Antibody Fv mutations against an Acinetobacter DUF190 protein

The antibody covered a mostly helical surface of a DUF190 domain-containing protein from an unclassified Acinetobacter, a patch that mixed charged and nonpolar side chains and ran into an adjoining loop. All structures and binding effects described here came from computation, not experiment.

Target: MQGYQITFYSQLSVTQEGIPIHRWLLDVAKKMNLRGATVVNGREGLDHRGKFHSAGFFEMVDQPVLIQFILTAQESEQLFAYLKEIELELFYVKLDVEFGVIGSGE

Starting Fv: VH: EVQLQQSGAELARPGASVKLSCKASGYTSTVDLIQWVKQRPGQGLEWIGAIFIQLGTTRYIQNFKGKATLTADKSSSTAYMQLSSLASEDSAVYYCARTVFTEYTYSMEYWGQGTSVTVSS VL: DIVMTQSPASLSMAIGEKVTIRCITSTDIGDEVNWYQQKPGEPPKLLISEKFTLKPGVPSRFSSSGYGTDFVFTIENMLSEDVADYYCLQSYRSIRTFGGGTKLEIK

Folding the sequences together gives this model.
């Protein structure tokens, strides 16, 4: 299938509606019946504003987190329509991809 | 085809509440948005707020916070607007309209027929 | 909230003339302006959506242009069926706002 890999870049301490952003995005994926999302914890990072983030020595609470989606064009359109409508601000990367499941032909 | 069916006209006394309905039909997505618009007789259009029927998220313009309450029943694809503490300035036609976000369109493409609310002493 | 200042408030035009209606916005909305037509006793009808996109079934004599804060809606060769109220709407923010409207009449 043709579609997109969409990766949102944030930190574990960021919340939306009082919920950690990665949990909030997973809840959105479930409510929208999206194909799935994966949370990836980062070790260290420099964000798009130049601020350093780390899983560091201290509490491991402000480390980078990535939330990845694999979506069709329609699912991507719906996800971004919703996120824009609620005025969520997140840095993202959108890549054209081919995706599928081995062995699920019929 | 997308259709919106609004509830019938309301006659209410000052200080009362009314609850208007807007039933959506046709093929839809989980991100279907119902927006509400007020129009007083001989006046322009006034945006009230919006609700995602399936997701429950709401938005209100400041003037209608506390006046309008938006809810939805996702099993019946029906949006509701309750108007509270009715006064003469609430006498208007109230429209619901639907945004389905195809082709990144955020505007109100499909409209209900409108519901007339009359507040009289 | 984004204020939409629509002008003129009313306009009388002869058949075949060019109609021009403007909306000025209080903040930069890019190209996220929309235009509605409303005839008496009817709900509004979307004619032109974001990015000046003409909706299916709308005649090509309707158009819009602009960017940022200054937008224009145009009817080339006005017809009697174009007598209506017209509204701009911004959809740049989740809190939408309408312009004040323009009543278009036959001269």
């Amino acid at each position: 299938m043709q579609g997109y890999q969409i990766t949102f870049y944030s930190q574990l301490s960021v919340t939306q509606e009082g919920i950690p952003i990665h949990r909030w995005l997973l809840d959105v994926a479930k409510k929208m019946n999206l194909r799935g999302a994966t949370v990836v914890n980062g070790r260290e990072g420099l964000d798009h504003r130049g601020k350093f983030h780390s899983a560091g020595f201290f509490e491991m609470v402000d480390q980078p987190v990535l939330i990845q989606f694999i979506l069709t064009a329609q699912e991507s359109e719906q996800l971004f329509a919703y996120l824009k409508e609620i005025e969520l601000e997140l840095f993202y990367v959108k890549l054209d991809v081919e995706f599928g499941v081995i062995g699920s032909g019929e | 085809e997308v259709q919106l069916q609004q509830s019938g006209a309301e006659l209410a006394r000052p200080g009362a509440s009314v609850k208007l309905s807007c039933k959506a039909s046709g093929y839809t997505s989980t991100v279907d948005l119902i927006q509400w618009v007020k129009q007083r007789p001989g006046q322009g259009l006034e945006w009230i707020g919006a609700i995602f029927i399936q997701l429950g998220t709401t938005r209100y313009i400041q003037n209608f916070k506390g006046k309008a309450t938006l809810t939805a029943d996702k099993s019946s694809s029906t949006a509701y607007m309750q108007l509270s503490s009715l006064a003469s300035e609430d006498s208007a036609v109230y429209y619901c309209a639907r945004t389905v976000f195809t082709e990144y369109t955020y505007s109100m493409e499909y409209w209900g027929q409108g519901t007339s609310v009359t507040v009289s002493s | 909230d984004i204020v939409m200042t629509q002008s003129p408030a009313s306009l009388s035009m002869a058949i075949g003339e060019k109609v021009t209606i403007r909306c000025i916005t209080s903040t930069d909305i890019g190209d996220e302006v929309n235009w509605y037509q409303q005839k008496p006793g009817e709900p509004p009808k979307l004619l032109i959506s974001e990015k000046f996109t003409l909706k299916p079934g709308v005649p090509s004599r309707f158009s819009s242009s602009g960017y940022g804060t200054d937008f224009v809606f145009t009817i080339e060769n006005m017809l009697s069926e174009d007598v209506a109220d017209y509204y701009c709407l911004q959809s740049y923010r989740s809190i939408r706002t309408f312009g004040g409207g323009t009543k278009l009449e036959i001269k």

Numbering is sequential along each chain. Antibody residues are marked VH or VL, and unmarked residues belong to the target. Each mutant was built on, and compared with, the best design so far, called the incumbent.

Mutant 1 changed VH tyrosine 106 to lysine, VL tyrosine 92 to phenylalanine and VL arginine 96 to methionine. VH Tyr106 had rested against Lys84, VL Arg96 had formed a salt bridge with Glu85, and VL Tyr92 had no steady contact. Predicted binding was greatly reduced, and no reliable complex emerged. Removing the salt bridge and putting a positive charge near Lys84 were both plausible causes.

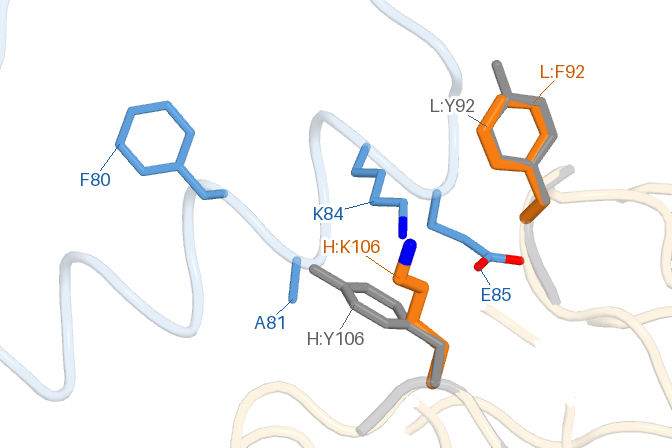
VH tyrosine 106 to lysine and VL tyrosine 92 to phenylalanine near Lys84 and Glu85, with old side chains gray, new ones orange and target residues blue. Each close-up shows one of several predicted models, with close polar atoms joined by dashes; only those that persist from model to model count as bonds in the text.

Mutant 2 changed VH threonine 30, which had only grazed Met32, to proline. The mutation was predicted to be advantageous, and this mutant became the incumbent. VH Pro30 sat against Met32 and Gln78. Its nonpolar ring probably suited the methionine, and it may also have stiffened CDR-H1.

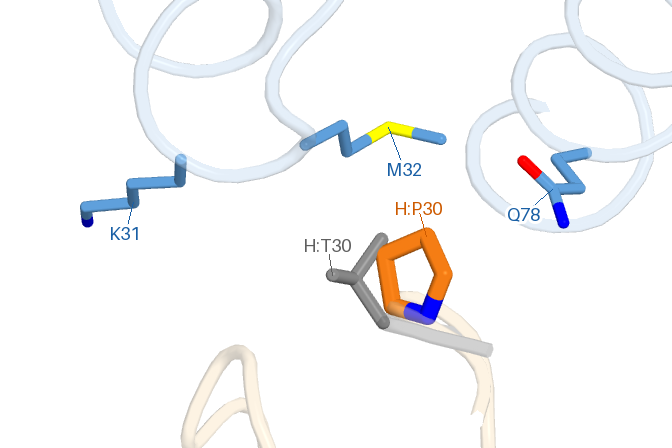
VH threonine 30 to proline, with Lys31, Met32 and Gln78.

Mutant 3 changed VH tyrosine 27 to leucine, VH leucine 33 to lysine and VH leucine 55 to threonine. VH Tyr27 had brushed Gln74 and Gln78, VH Leu33 had lain against Glu85, and VH Leu55 against Lys31 and Tyr82. The set was predicted to be severely damaging. The antibody had no dependable placement, perhaps because both leucines had supplied nonpolar packing that the polar replacements could not.

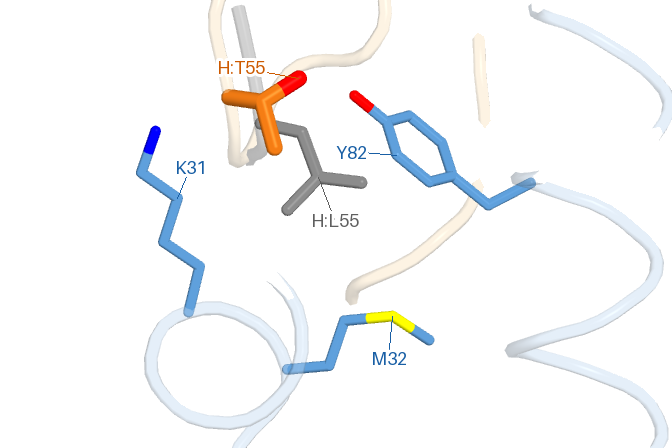
VH leucine 55 to threonine, with Lys31, Met32 and Tyr82.

Mutant 4 changed VL glycine 30, which had no steady target contact, to serine. Predicted binding was essentially unchanged, so the incumbent stayed. The serine found no partner either, consistent with a position outside the interface.

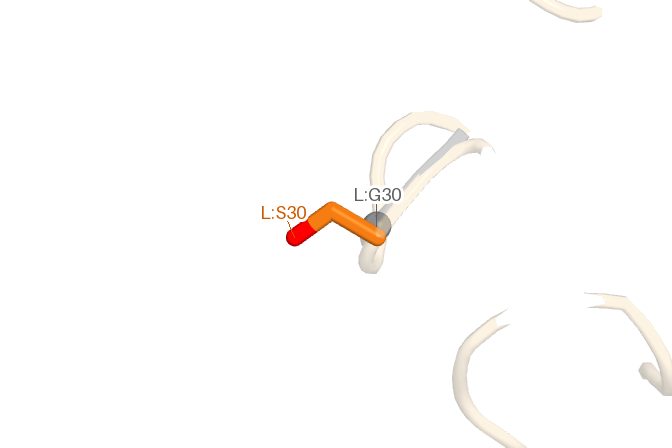
VL glycine 30 to serine, with no target residue close enough to draw.

Mutant 5 changed VH proline 30 to threonine, VH phenylalanine 52 to leucine and VH tyrosine 104 to aspartate. The proline had touched Met32 and Gln78, the phenylalanine Tyr82 and Glu85, and the tyrosine Glu77. Predicted binding was sharply reduced, with no trustworthy structure. Undoing the proline's gain probably contributed, and losing the ring beside Tyr82 may have added to the cost.

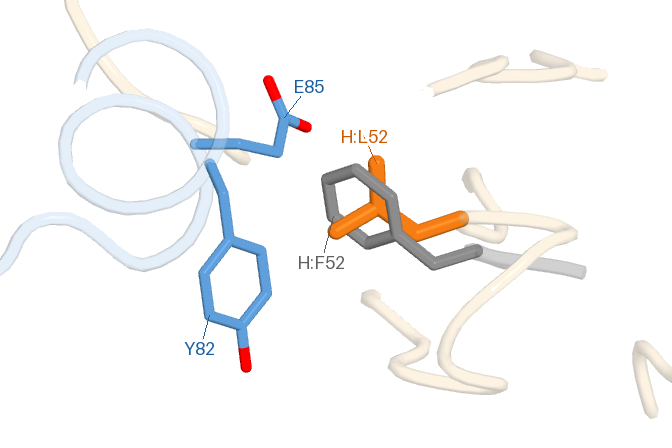
VH phenylalanine 52 to leucine, with Tyr82 and Glu85.

Mutant 6 changed VH tyrosine 27 to glycine, VH serine 29 to leucine and VL serine 94 to arginine. Both VH residues had lightly touched Gln78, and VH Tyr27 also Gln74. VL Ser94 had nestled against Glu85 and Glu87, hydrogen bonding to Glu87 through both backbone and side chain. The combination was predicted to be very damaging and gave no credible complex. Arginine may have fitted the serine's site poorly, while the VH mutations may have reshaped CDR-H1.

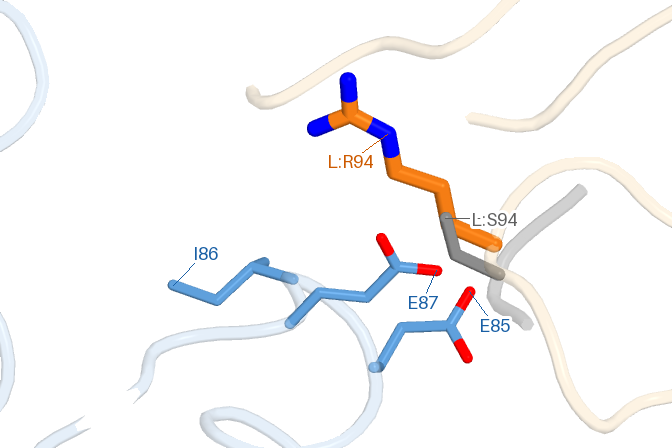
VL serine 94 to arginine, with Glu85, Ile86 and Glu87.

Mutant 7 changed VH proline 30 to aspartate, VH valine 31 to glutamine and VH glutamate 103 to lysine. VH Pro30 had met Met32 and Gln78, VH Val31 had leaned on Gln78, and the VH Glu103 backbone had hydrogen bonded to Glu77. Predicted binding was much reduced, and the binding geometry was left uncertain. Making the compact nonpolar pair polar was a likely cost, though the charge reversal could not be judged separately.

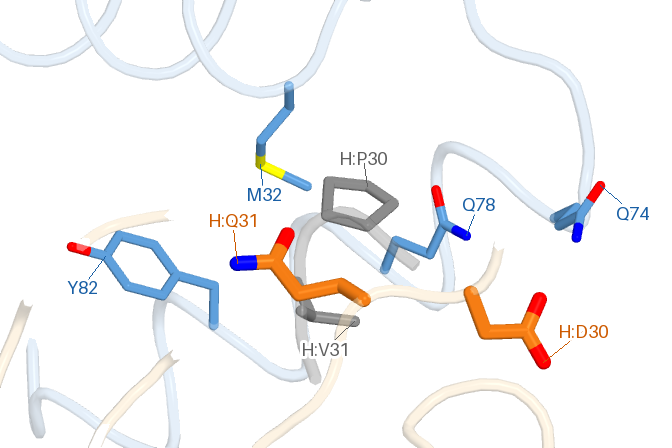
VH proline 30 to aspartate and VH valine 31 to glutamine, with Met32, Gln78 and Tyr82.

Mutant 8 changed VH leucine 55 to methionine, VH phenylalanine 101 to leucine and VH serine 107 to alanine. VH Leu55 had contacted Lys31 and Tyr82, VH Phe101 had covered Ala81, and VH Ser107 had no steady partner. Predicted binding was improved, and all three mutations were carried forward. VH Met55 kept the old contacts and reached Val28 and Met32, while VH Leu101 touched Glu85 as well as Ala81. VH Ala107 made no steady contact, and VH Tyr104 left Glu77. Broader nonpolar packing was the likely benefit, though no mutation was tested alone.

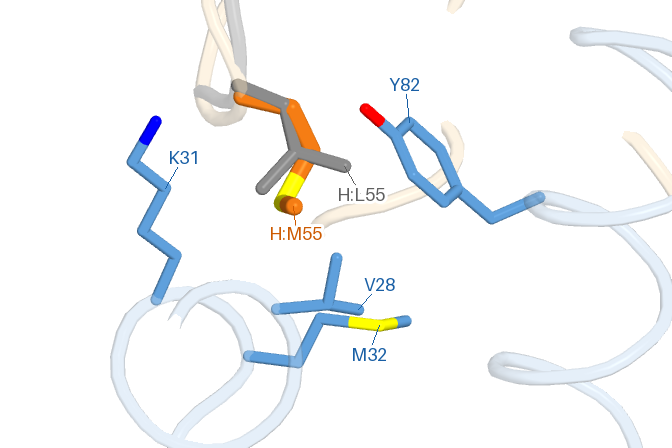
VH leucine 55 to methionine, with Val28, Lys31, Met32 and Tyr82.

Mutant 9 changed VH tyrosine 106, which lay against Lys84, to aspartate. The mutation was predicted to be tolerated but was not kept. The aspartate lost that packing and sat near the like charge of Glu85. The contacts did not explain why this cost so little, but the ring appeared dispensable.

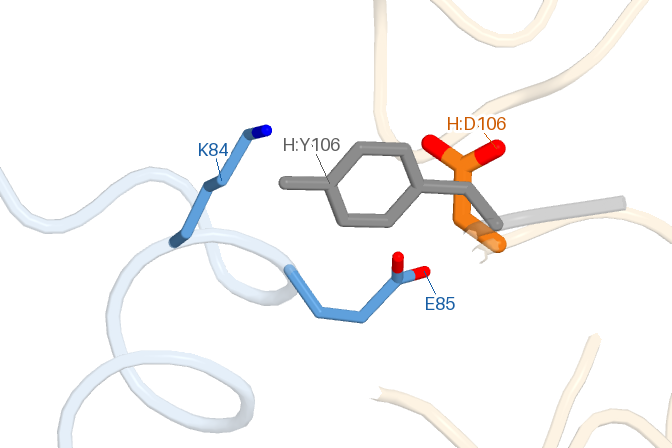
VH tyrosine 106 to aspartate, with Lys84 and Glu85.

Mutant 10 changed VH leucine 33 to serine, VH threonine 102 to isoleucine and VL serine 94 to aspartate. VH Leu33 had pressed on Glu85, VH Thr102 had skimmed Ala81, and VL Ser94 had engaged Glu85 and Glu87. The mutations were predicted to be highly damaging, leaving no convincing bound structure. An acid beside those glutamates could have been repelled, and the smaller VH residue 33 could have left a gap.

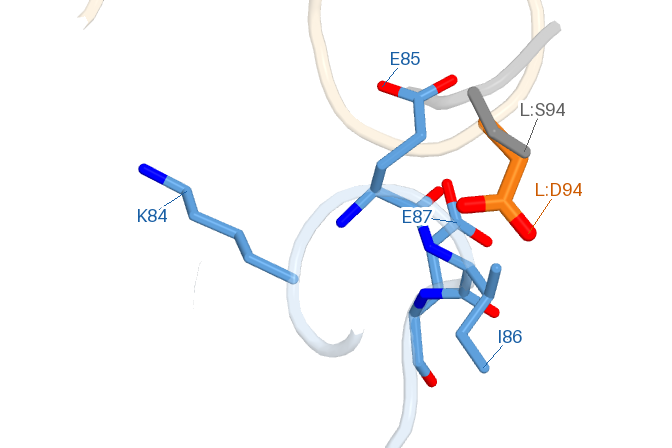
VL serine 94 to aspartate, with Lys84, Glu85 and Glu87.

Mutant 11 changed VH leucine 33 to isoleucine, VH phenylalanine 52 to leucine and VL arginine 93 to isoleucine. Both VH residues had bordered Glu85, the phenylalanine also meeting Tyr82, while VL Arg93 had just reached Glu87. Predicted binding was heavily reduced, and the complex could not be placed reliably. The VH mutations preserved nonpolar character, so shape around Glu85 may have mattered, although the lost VL charge could also have contributed.

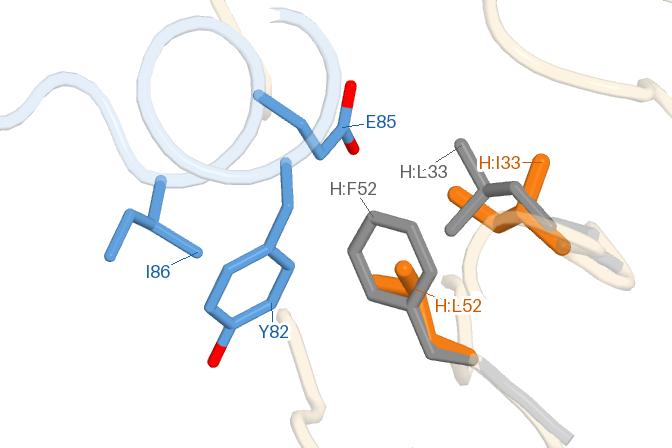
VH leucine 33 to isoleucine and VH phenylalanine 52 to leucine, with Tyr82 and Glu85.

Mutant 12 changed VH arginine 59 to valine, VH tyrosine 106 to glutamine and VL serine 94 to asparagine. VH Arg59 had touched Ile86 and hydrogen bonded to its backbone, VH Tyr106 had flanked Lys84, and VL Ser94 had held Glu85 and Glu87. Predicted binding was about unchanged, and the incumbent remained. VH Val59 lost contact, VH Gln106 only grazed Lys84 and Glu85, and the salt bridge from VL Glu32 to Lys84 disappeared. VL Asn94 kept the packing and the backbone bond to Glu87. Its new hydrogen bond to the Glu85 backbone, with one from the VH Glu103 backbone to Lys84, may have offset the losses.

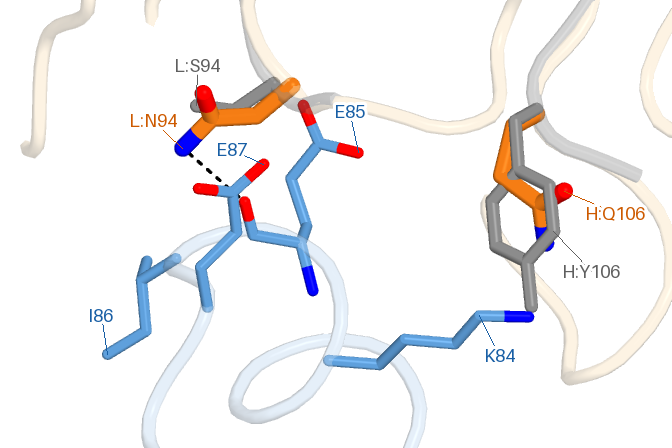
VL serine 94 to asparagine and VH tyrosine 106 to glutamine, with Lys84, Glu85 and Glu87.

Mutant 13 changed only VL serine 94, the neighbor of Glu85 and Glu87, to arginine. This was predicted to be damaging, though less so than mutant 6. The arginine still touched Glu87 and kept the backbone bond, but lost the side-chain bond and the Glu85 contact. VH Arg59 left Ile86 for a salt bridge with Glu85. Fit apparently mattered more at this acidic site than opposite charge.

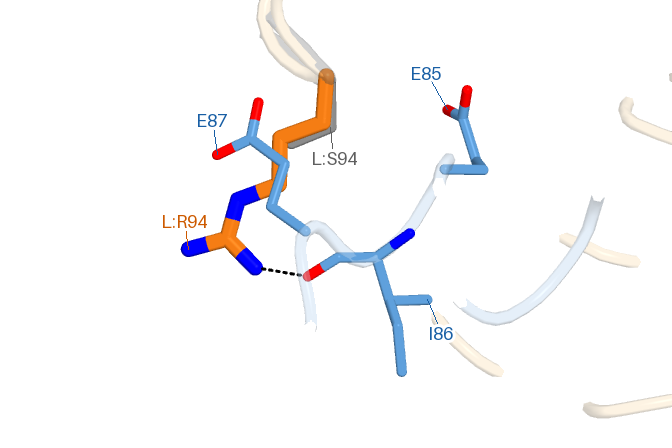
VL serine 94 to arginine, with Glu85, Ile86 and Glu87.

Mutant 14 changed VH valine 100 to isoleucine, VH tyrosine 104 to aspartate and VH tyrosine 106 to phenylalanine. Only VH Tyr106 had a steady contact, with Lys84. The set was predicted to be advantageous and became the incumbent. VH Phe106 spanned Lys84 and Glu85, while VH Ile100 and VH Asp104 stayed clear of the target. VH Glu103 settled against Glu77 and Phe80 and gained a backbone bond to Lys84, though VH Arg59 stopped packing against Ile86. The gain may have reflected better seating of CDR-H3 as a whole.

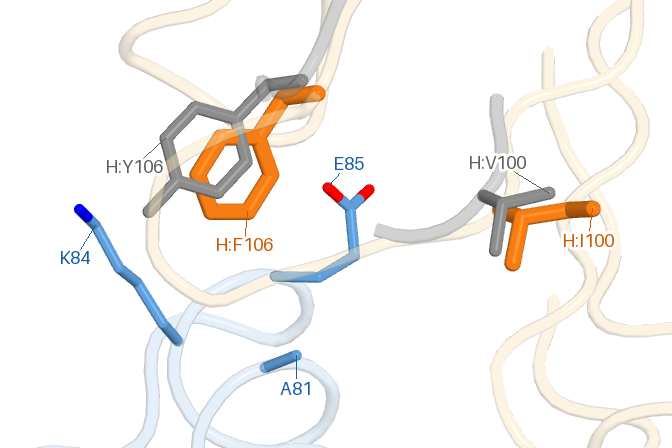
VH tyrosine 106 to phenylalanine and VH valine 100 to isoleucine, with Ala81, Lys84 and Glu85.

Mutant 15 changed VH proline 30 to arginine, VH phenylalanine 52 to proline and VH phenylalanine 106 to proline. These had contacted Met32 and Gln78, Tyr82 and Glu85, and Lys84 and Glu85, respectively. Predicted binding was reduced, and the mutations were dropped. VH Arg30 kept its neighbors, hydrogen bonded to Gln78 and the Met32 backbone, and formed a salt bridge with Glu75. VH Thr57 and VH Arg59 gained packing with Ile86. However, VH Pro52 kept only Tyr82, VH Pro106 lost contact, and the links from VH Val31 to Tyr82, VH Leu101 to Ala81 and VH Glu103 to Glu77 through its backbone broke. These central losses probably outweighed the peripheral gains.

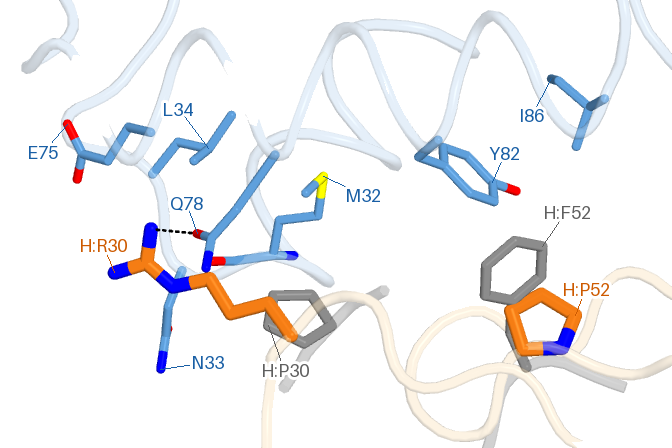
VH proline 30 to arginine and VH phenylalanine 52 to proline, with Met32, Glu75, Gln78 and Tyr82.

Mutant 14 was the best design overall, combining its own mutations with those of mutants 2 and 8. Its predicted binding was greatly improved over the start, and its modelled interface was moderately confident.

Final Fv: VH: EVQLQQSGAELARPGASVKLSCKASGYTSPVDLIQWVKQRPGQGLEWIGAIFIQMGTTRYIQNFKGKATLTADKSSSTAYMQLSSLASEDSAVYYCARTILTEDTFAMEYWGQGTSVTVSS VL: DIVMTQSPASLSMAIGEKVTIRCITSTDIGDEVNWYQQKPGEPPKLLISEKFTLKPGVPSRFSSSGYGTDFVFTIENMLSEDVADYYCLQSYRSIRTFGGGTKLEIK

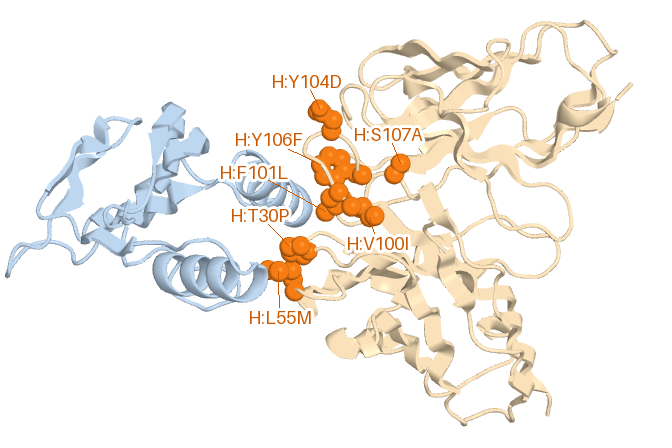
The final complex, with the target pale blue, the antibody pale orange and side chains that differ from the start as orange spheres.

The predictions favored nonpolar packing across the target's helices: proline at VH 30 against Met32 and Gln78, valine at VH 31 beside Gln78 and Tyr82, and methionine at VH 55 reaching Val28, Lys31, Met32 and Tyr82. Around Ala81, Tyr82, Lys84 and Glu85, they favored leucine at VH 33 and 101 and phenylalanine at VH 52 and 106, although VH 106 also accepted polar residues. Of these choices, only the proline was shown to help alone.

The favored polar contacts were VL Arg96 with Glu85, VH Thr57 with Tyr82, the VH Glu103 backbone with Glu77 and Lys84, and a small neutral hydrogen-bonding residue at VL 94 beside Glu87. The contacts of VH Arg59 and VL Glu32 appeared replaceable. The predictions argued against arginine at VL 94. More tentatively, since these came only in combinations, they disfavored aspartate there, replacement of VH Leu33, VH Phe52 or VL Arg96, and trading central packing for polar bonds at the rim.